# Fitting a minibinder to a Streptomyces AMP-binding protein

This site on an AMP-binding protein from Streptomyces poses a mixed chemical problem. Nonpolar side chains lie among charged residues and exposed backbone groups, and a binder has to cover the former without leaving the latter short of polar partners.

Target sequence: MERAPDTVAVVCEDQRWTYREVNERANQLARLLLQAGAGPERRIALALPRSAQTITAILAVLKTGAAYVPLDPDYPRERLAYLLRDSDPTALITTTDIAATLPTPNHTTPRVLLDHPDTTARLQTL

Starting binder, a helical design of 63 residues: SSFEEQSEKFFKEMPELVELFKKFFKKKGITYKDKKDLFELVLDLLYSPEYQEEVAKIFKKYL

Predicted complex (target, then binder):
Amino acid sequence: MERAPDTVAVVCEDQRWTYREVNERANQLARLLLQAGAGPERRIALALPRSAQTITAILAVLKTGAAYVPLDPDYPRERLAYLLRDSDPTALITTTDIAATLPTPNHTTPRVLLDHPDTTARLQTL
Amino acid sequence: SSFEEQSEKFFKEMPELVELFKKFFKKKGITYKDKKDLFELVLDLLYSPEYQEEVAKIFKKYL
Repeated sequence: MERAPDTVAVVCEDQRWTYREVNERANQLARLLLQAGAGPERRIALALPRSAQTITAILAVLKTGAAYVPLDPDYPRERLAYLLRDSDPTALITTTDIAATLPTPNHTTPRVLLDHPDTTARLQTL
Repeated sequence: SSFEEQSEKFFKEMPELVELFKKFFKKKGITYKDKKDLFELVLDLLYSPEYQEEVAKIFKKYL
């Protein structure tokens, strides 16, 4: 028997609570991506700000077994268009503002807009 | 909202992942000045297609 669970306990430590919260959010997003067709041998494009949100999104993609394709929004538009065509992603995770700056995909790629209320509502059910 | 705030969020919310990246950078001989610099390096690594396999390994240890 080691230290008292409550004192050293996972419940009392911000670090363990923070991990659980991040993991739960990543699980919800992963389930959404699975519904969009994510899985092994698939690619999910990410066009997100340089932020902690990008890291959570990568966690979610990797939980599905898919690979992530990073699309830096600051890349030249021609490069972004090439990366989208070449990767042929199953879905694109982005935000409303960034989506407006991206080139039109070769075909209708489902977009997951992390800042959109519809996405937030869907994630809460998953 | 600022880059500094995002850096602090990363360190606060994902400390075990931070340590895994610190270990990776130490092994590569990559140094950093402070938390903000480390966060920038992590993001640079995540956006580097040539490191995606190594990034996946780091995340697998975290997951």

All structures and binding outcomes here are computed predictions, not measurements. Each variant is made from, and compared with, the best design so far, called the reference. Replacements are always in the binder, and target residues are marked as such.

## Helix 3 and the binder's two ends

Problem: In helix 3, F39 rests on target S51 and E40 grazes target R50. With F39Y and E40N, does the binder become less sticky?

Solution: No, it is predicted to be about equally sticky, and the reference stays. The binder shifts, with Y39 brushing target S51 and A52 and N40 brushing target R50. Such light contacts may contribute little.

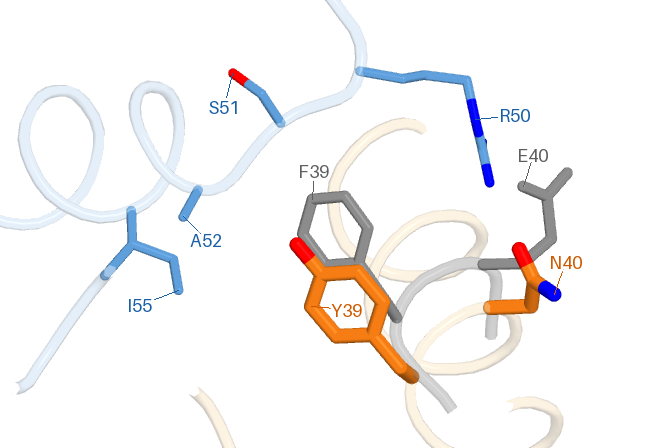
F39Y and E40N near target R50, S51, A52 and I55, with old side chains gray, new ones orange and target residues blue. Here and below, any dashes link polar atoms that lie close in one sampled model; only those that persist from model to model count as bonds in the text.

Problem: Q6 in helix 1 touches target S51 and hydrogen-bonds to the backbone of target A52. The terminal L63 lies against target L59 and K63. What happens to binding with Q6K and L63V?

Solution: It likely drops sharply. K6 keeps only target S51, and the shorter V63 only target L59. The missing hydrogen bond, the reduced packing or both could be responsible.

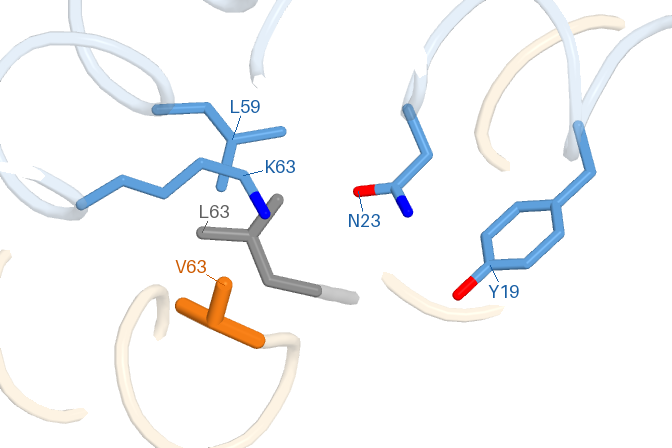
L63V with target Y19, N23, L59 and K63.

Problem: K9 in helix 1 touches target A52 and sits near the positive target R25. Y47 in helix 3 hydrogen-bonds to the backbone of target L48 and contacts target T54, P70, L71 and D72. True or false: K9A with Y47F strengthens binding.

Solution: True, predicted binding improves, and both replacements enter the reference. In a shifted pose, A9 meets target W17. F47 nestles against target L48, R50, T54 and D72, and its backbone hydrogen-bonds to target Y75. Removing a charge repulsion may help, as may shedding a hydroxyl that is costly to bury, but the effects cannot be separated.

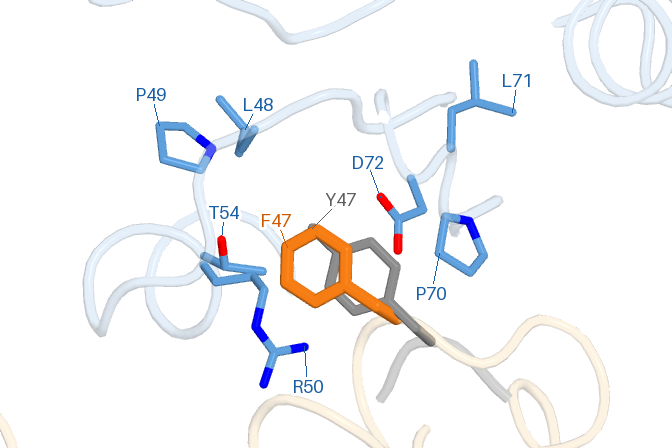
Y47F with target L48, R50, T54, P70 and D72.

Problem: Q6 still bonds to the backbone of target A52, and L63 covers target L59 and K63. Had the binder carried Q6F and L63Q, would it hold on more firmly?

Solution: No, far less firmly in the model. F6 reaches target W17, V22, A52 and I55, but Q63 makes only glancing contact. The binder moves, and its F10 and M14 leave target I55. The new ring may displace useful packing while giving up the hydrogen bond.

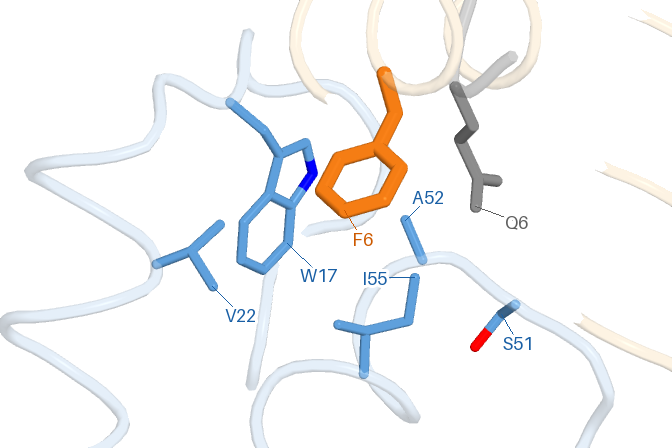
Q6F with target W17, V22, S51, A52 and I55.

## The central helix and its flanks

Problem: L43 in helix 3 lies on target R50 and S51, while F47 contacts target L48, R50, T54 and D72. Do L43N and F47L make the binder less sticky?

Solution: Yes, it is predicted to be less sticky. N43 retains only target R50, and L47 merely skims its neighbors. Leucine probably cannot fill the ring's space, though the polar N43 may also cost something.

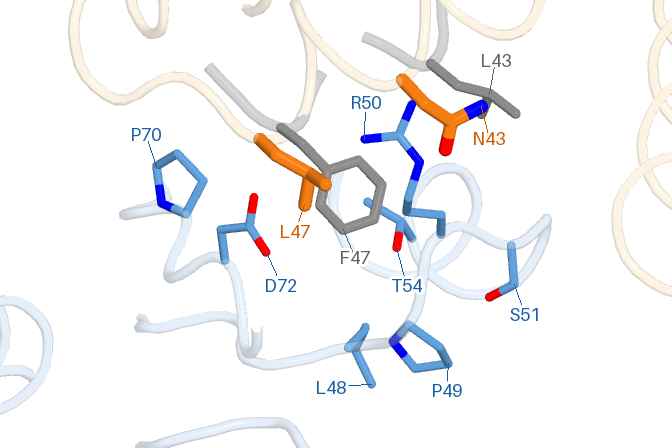
F47L and L43N with target L48, R50, S51, T54 and D72.

Problem: In helix 3, D44 forms a salt bridge with target R50, and L46 presses against target I58. What happens to binding with D44E and L46R?

Solution: It likely falls steeply. The binder cannot be placed reliably, so its new contacts are unknown. E44 preserves the negative charge, making arginine at a nonpolar contact the stronger suspect.

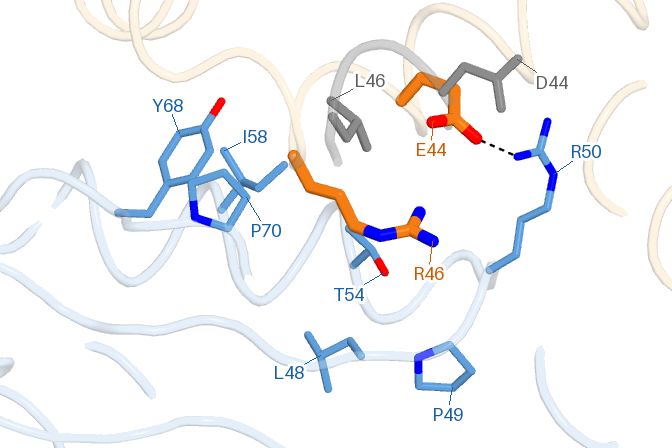
L46R and D44E with target R50, T54, I58 and Y68.

Problem: E13 in helix 1 contacts target W17 and T18, and Y62 in helix 4 contacts target Y19 and L59. True or false: E13Q with Y62R strengthens binding.

Solution: False; computed binding is much weaker. Q13 only grazes target Y19, R62 finds no lasting partner, and the shifted binder loses the hydrogen bond from its Q6. Losing aromatic packing is a plausible cause, although E13Q may share the blame.

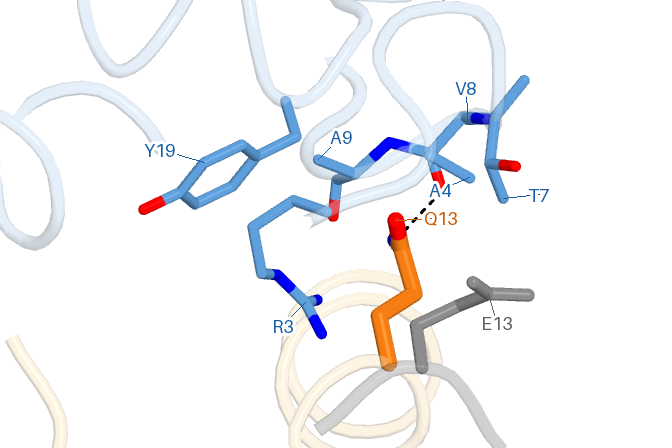
E13Q, with the old binder laid onto the new pose, near target R3, A4, T7, V8, A9 and Y19.

Problem: E5 in helix 1 has no stable target contact, and L17 in helix 2 just reaches target I55. Would E5Q and L17D give a firmer hold?

Solution: No, a looser one is predicted. Neither new residue engages the target steadily, yet the pose changes, and binder V55 leaves target Y68. Aspartate in place of leucine may disturb the binder's own helix packing.

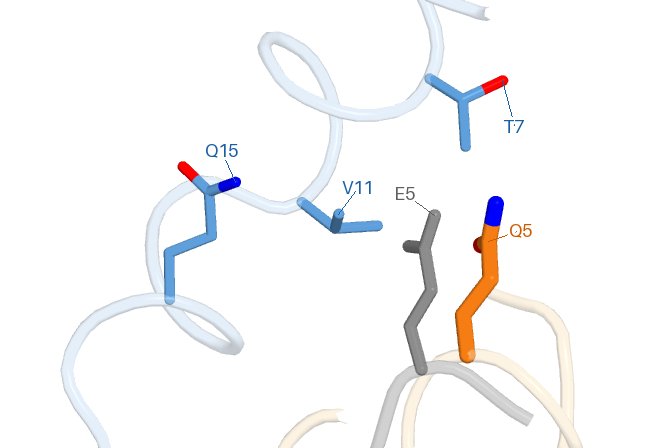
E5Q with target T7, V11 and Q15.

Problem: D44 pairs with target R50, and Q52 in helix 4 leans on target Y68. With D44L and Q52I, does the binder become less sticky?

Solution: Yes, much less sticky in the prediction. I52 contacts target Y68 and P70, but binder P49 loses target P70, and L44 scarcely reaches target R50. The extra nonpolar surface seems a poor trade for the salt bridge.

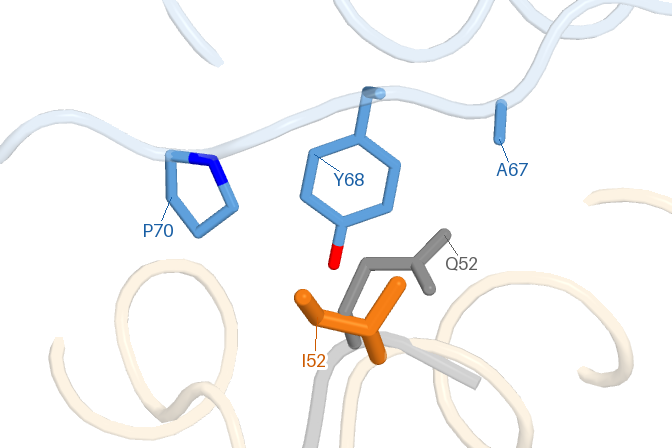
Q52I with target A67, Y68 and P70.

Problem: L43 rests on target R50 and S51, and L46 on target I58. What happens to binding with L43F and L46R?

Solution: It likely goes far down, and no dependable pose emerges. Both variants containing L46R behave this way, suggesting that a long, charged side chain fits badly here, although neither tests it alone.

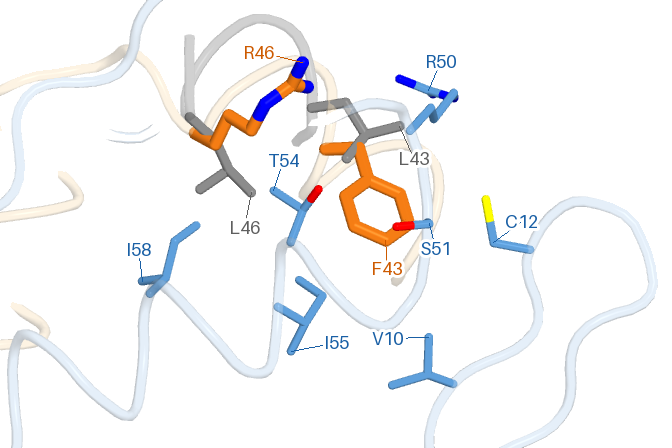
L46R and L43F with target R50, S51, T54, I55 and I58.

## The rim and the aromatic contacts

Problem: F39 lightly touches target A52 and I55, while Q52 lies against target Y68. True or false: F39I with Q52M strengthens binding.

Solution: False; predicted binding weakens. I39 loses steady contact, and M52 touches target Y68 and P70. The binder shifts, gaining a salt bridge from E40 to target R50 but losing its Q6 hydrogen bond, which may matter more.

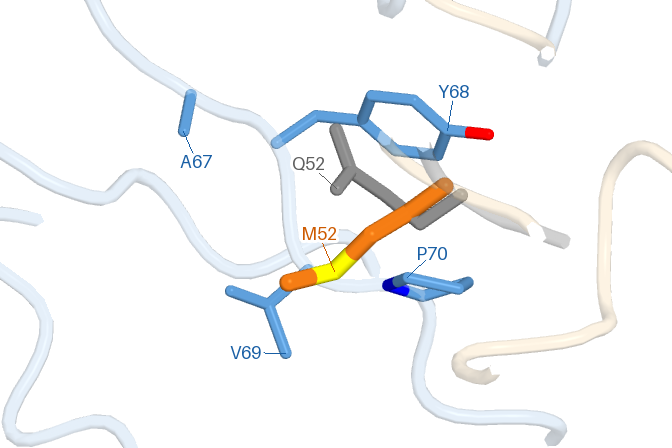
Q52M with target A67, Y68, V69 and P70.

Problem: E5 lacks a steady partner, and the backbone of E40 hydrogen-bonds to target R50. Had the binder carried E5Q and E40D, would it hold on more firmly?

Solution: No, it is expected to hold less firmly, even though D40 forms a salt bridge with target R50 and Q5 stays unengaged. The contacts do not readily explain this. E5Q appears in both this variant and the weaker L17D one, so it cannot be assumed harmless.

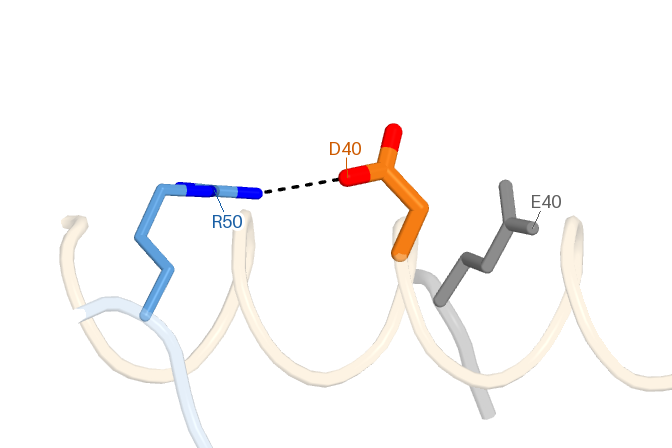
E40D with target R50.

Problem: E50, in a binder loop, forms a salt bridge with target R79, and Y62 covers target Y19 and L59. Do E50Q and Y62F make the binder less sticky?

Solution: No, it is modelled as about equally sticky, and the reference stays. Q50 gives up the bridge, while F62 keeps both contacts. The ring at 62 apparently matters more than its hydroxyl, and the bridge seems dispensable.

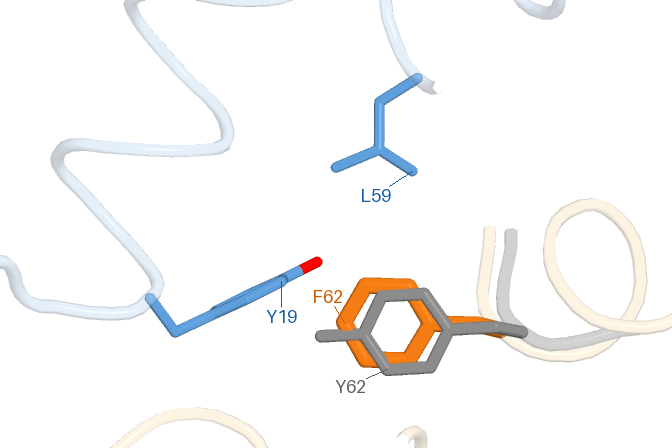
Y62F with target Y19 and L59.

Problem: F10 in helix 1 sits against target I55, and D44 pairs with target R50. What happens to binding with F10L and D44Y?

Solution: It likely drops a long way, with no trustworthy pose to inspect. The pair removes both an aromatic ring and the charge for a salt bridge, and either loss could be decisive.

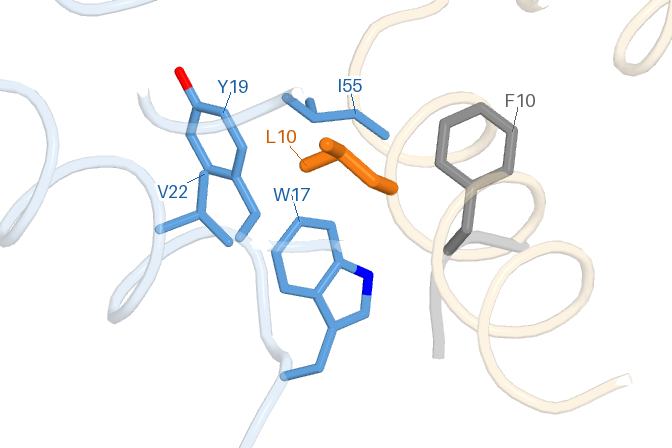
F10L with target W17, Y19, V22 and I55.

Problem: F39 brushes target A52 and I55, while F59 in helix 4 sits among target I55, I58, L59 and L62. True or false: F39Y with F59M strengthens binding.

Solution: False; predicted binding is far weaker. In the altered pose, Y39 has no stable contact and M59 keeps only target L62. Since F39Y is tolerated in an earlier pairing, the likelier cause is losing the ring that spans this nonpolar patch.

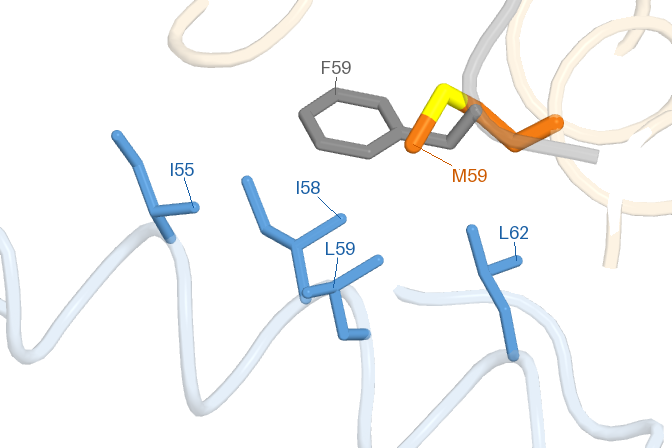
F59M with target I55, I58, L59 and L62.

## Along the target strand

Problem: In the binder loop, P49 touches target P70 and Y75, and E50 pairs with target R79. Would P49M and E50Q give a firmer hold?

Solution: No, the computed hold is about as firm as before, and neither is kept. M49 lies on target V69 and P70, and binder Q52 gains a hydrogen bond to the backbone of target Y68. Q50 again loses the bridge, which may be worth little or be offset by these gains.

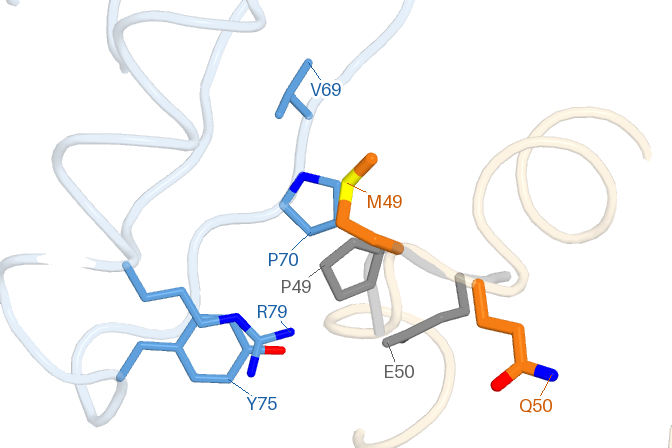
P49M and E50Q with target V69, P70, Y75 and R79.

Problem: E5 makes no lasting target contact, and L46 rests on target I58. With E5R and L46I, does the binder become less sticky?

Solution: No, it is predicted to become stickier, and this variant becomes the reference. I46 keeps target I58 and adds a backbone hydrogen bond to target Y68, while R5 grazes target D14. Binder F10 and M14 gain target W17, and E13 bonds to the backbone of target Y19. Better charge matching, a snugger fit from isoleucine or both may be at work.

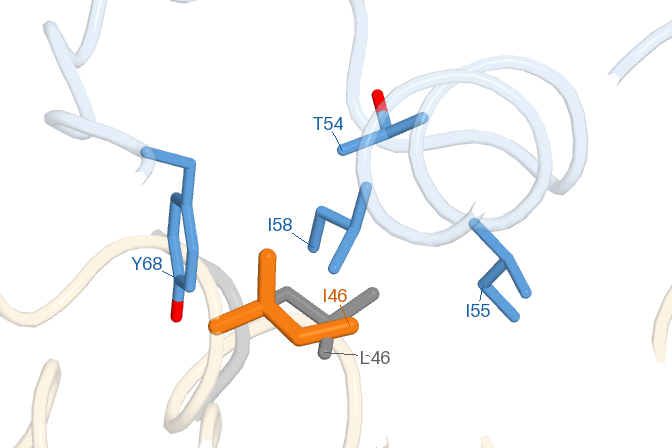
L46I with target T54, I55, I58 and Y68.

Problem: K12 in helix 1 has no steady target partner, while Q52 lies against target Y68 and hydrogen-bonds to its backbone. What happens to binding with K12G and Q52V?

Solution: It likely falls sharply. V52 touches target Y68 and P70, but its side chain cannot hydrogen-bond. G12 remains unengaged, yet glycine may loosen helix 1, consistent with E13 losing its bond to target Y19.

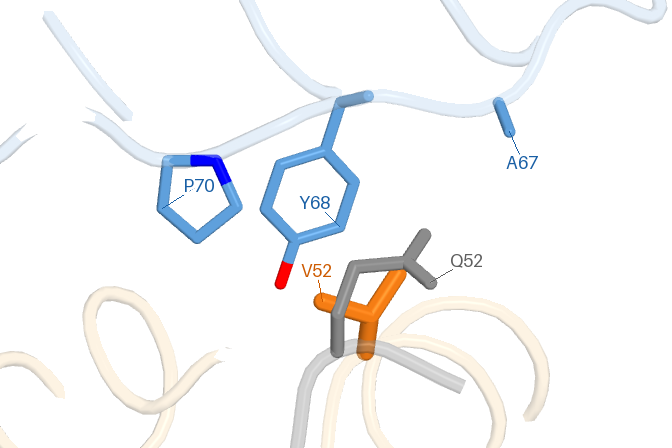
Q52V with target A67, Y68 and P70.

## The whole interface

The best design carries E5R, K9A, L46I and Y47F. It is predicted to bind far better than the start, with a confidently modelled interface.

Final sequence: SSFERQSEAFFKEMPELVELFKKFFKKKGITYKDKKDLFELVLDLIFSPEYQEEVAKIFKKYL

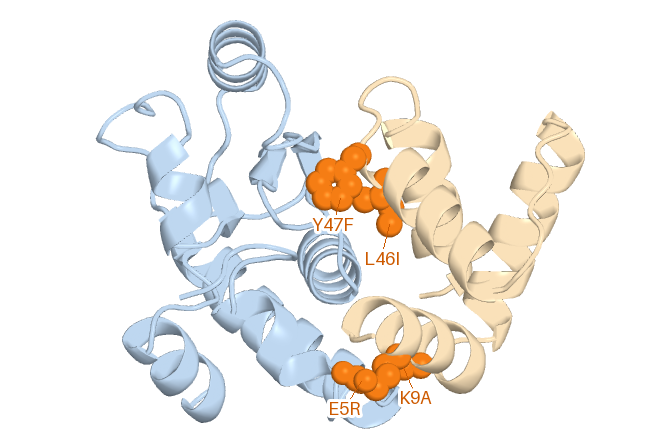
The final complex, with the target pale blue, the binder pale orange and the side chains changed from the start as orange spheres.

The predictions favor nonpolar cover for the target helix bearing I55, I58, L59 and L62. In the binder, that means phenylalanine at 10 and 59, isoleucine at 46, an aromatic ring at 62 and leucine at 63. Binder L43 and F47 extend this packing to the target loop around R50, and the small, neutral A9 suits the spot by target W17.

They also favor keeping specific polar partners: binder D44 for target R50, and binder Q6, E13 and Q52 for the backbones of target A52, Y19 and Y68, respectively. Arginine at 5 may help, while binder loop positions 49 and 50 appear tolerant.

Because replacements come in pairs, these assignments remain inferences. On that footing, the predictions argue against arginine at 46 or 62, positive charge near target R25, removing the rings at 10, 47 and 59, trading polar partners for nonpolar bulk, and putting glycine at 12 or aspartate at 17 in the binder's helices.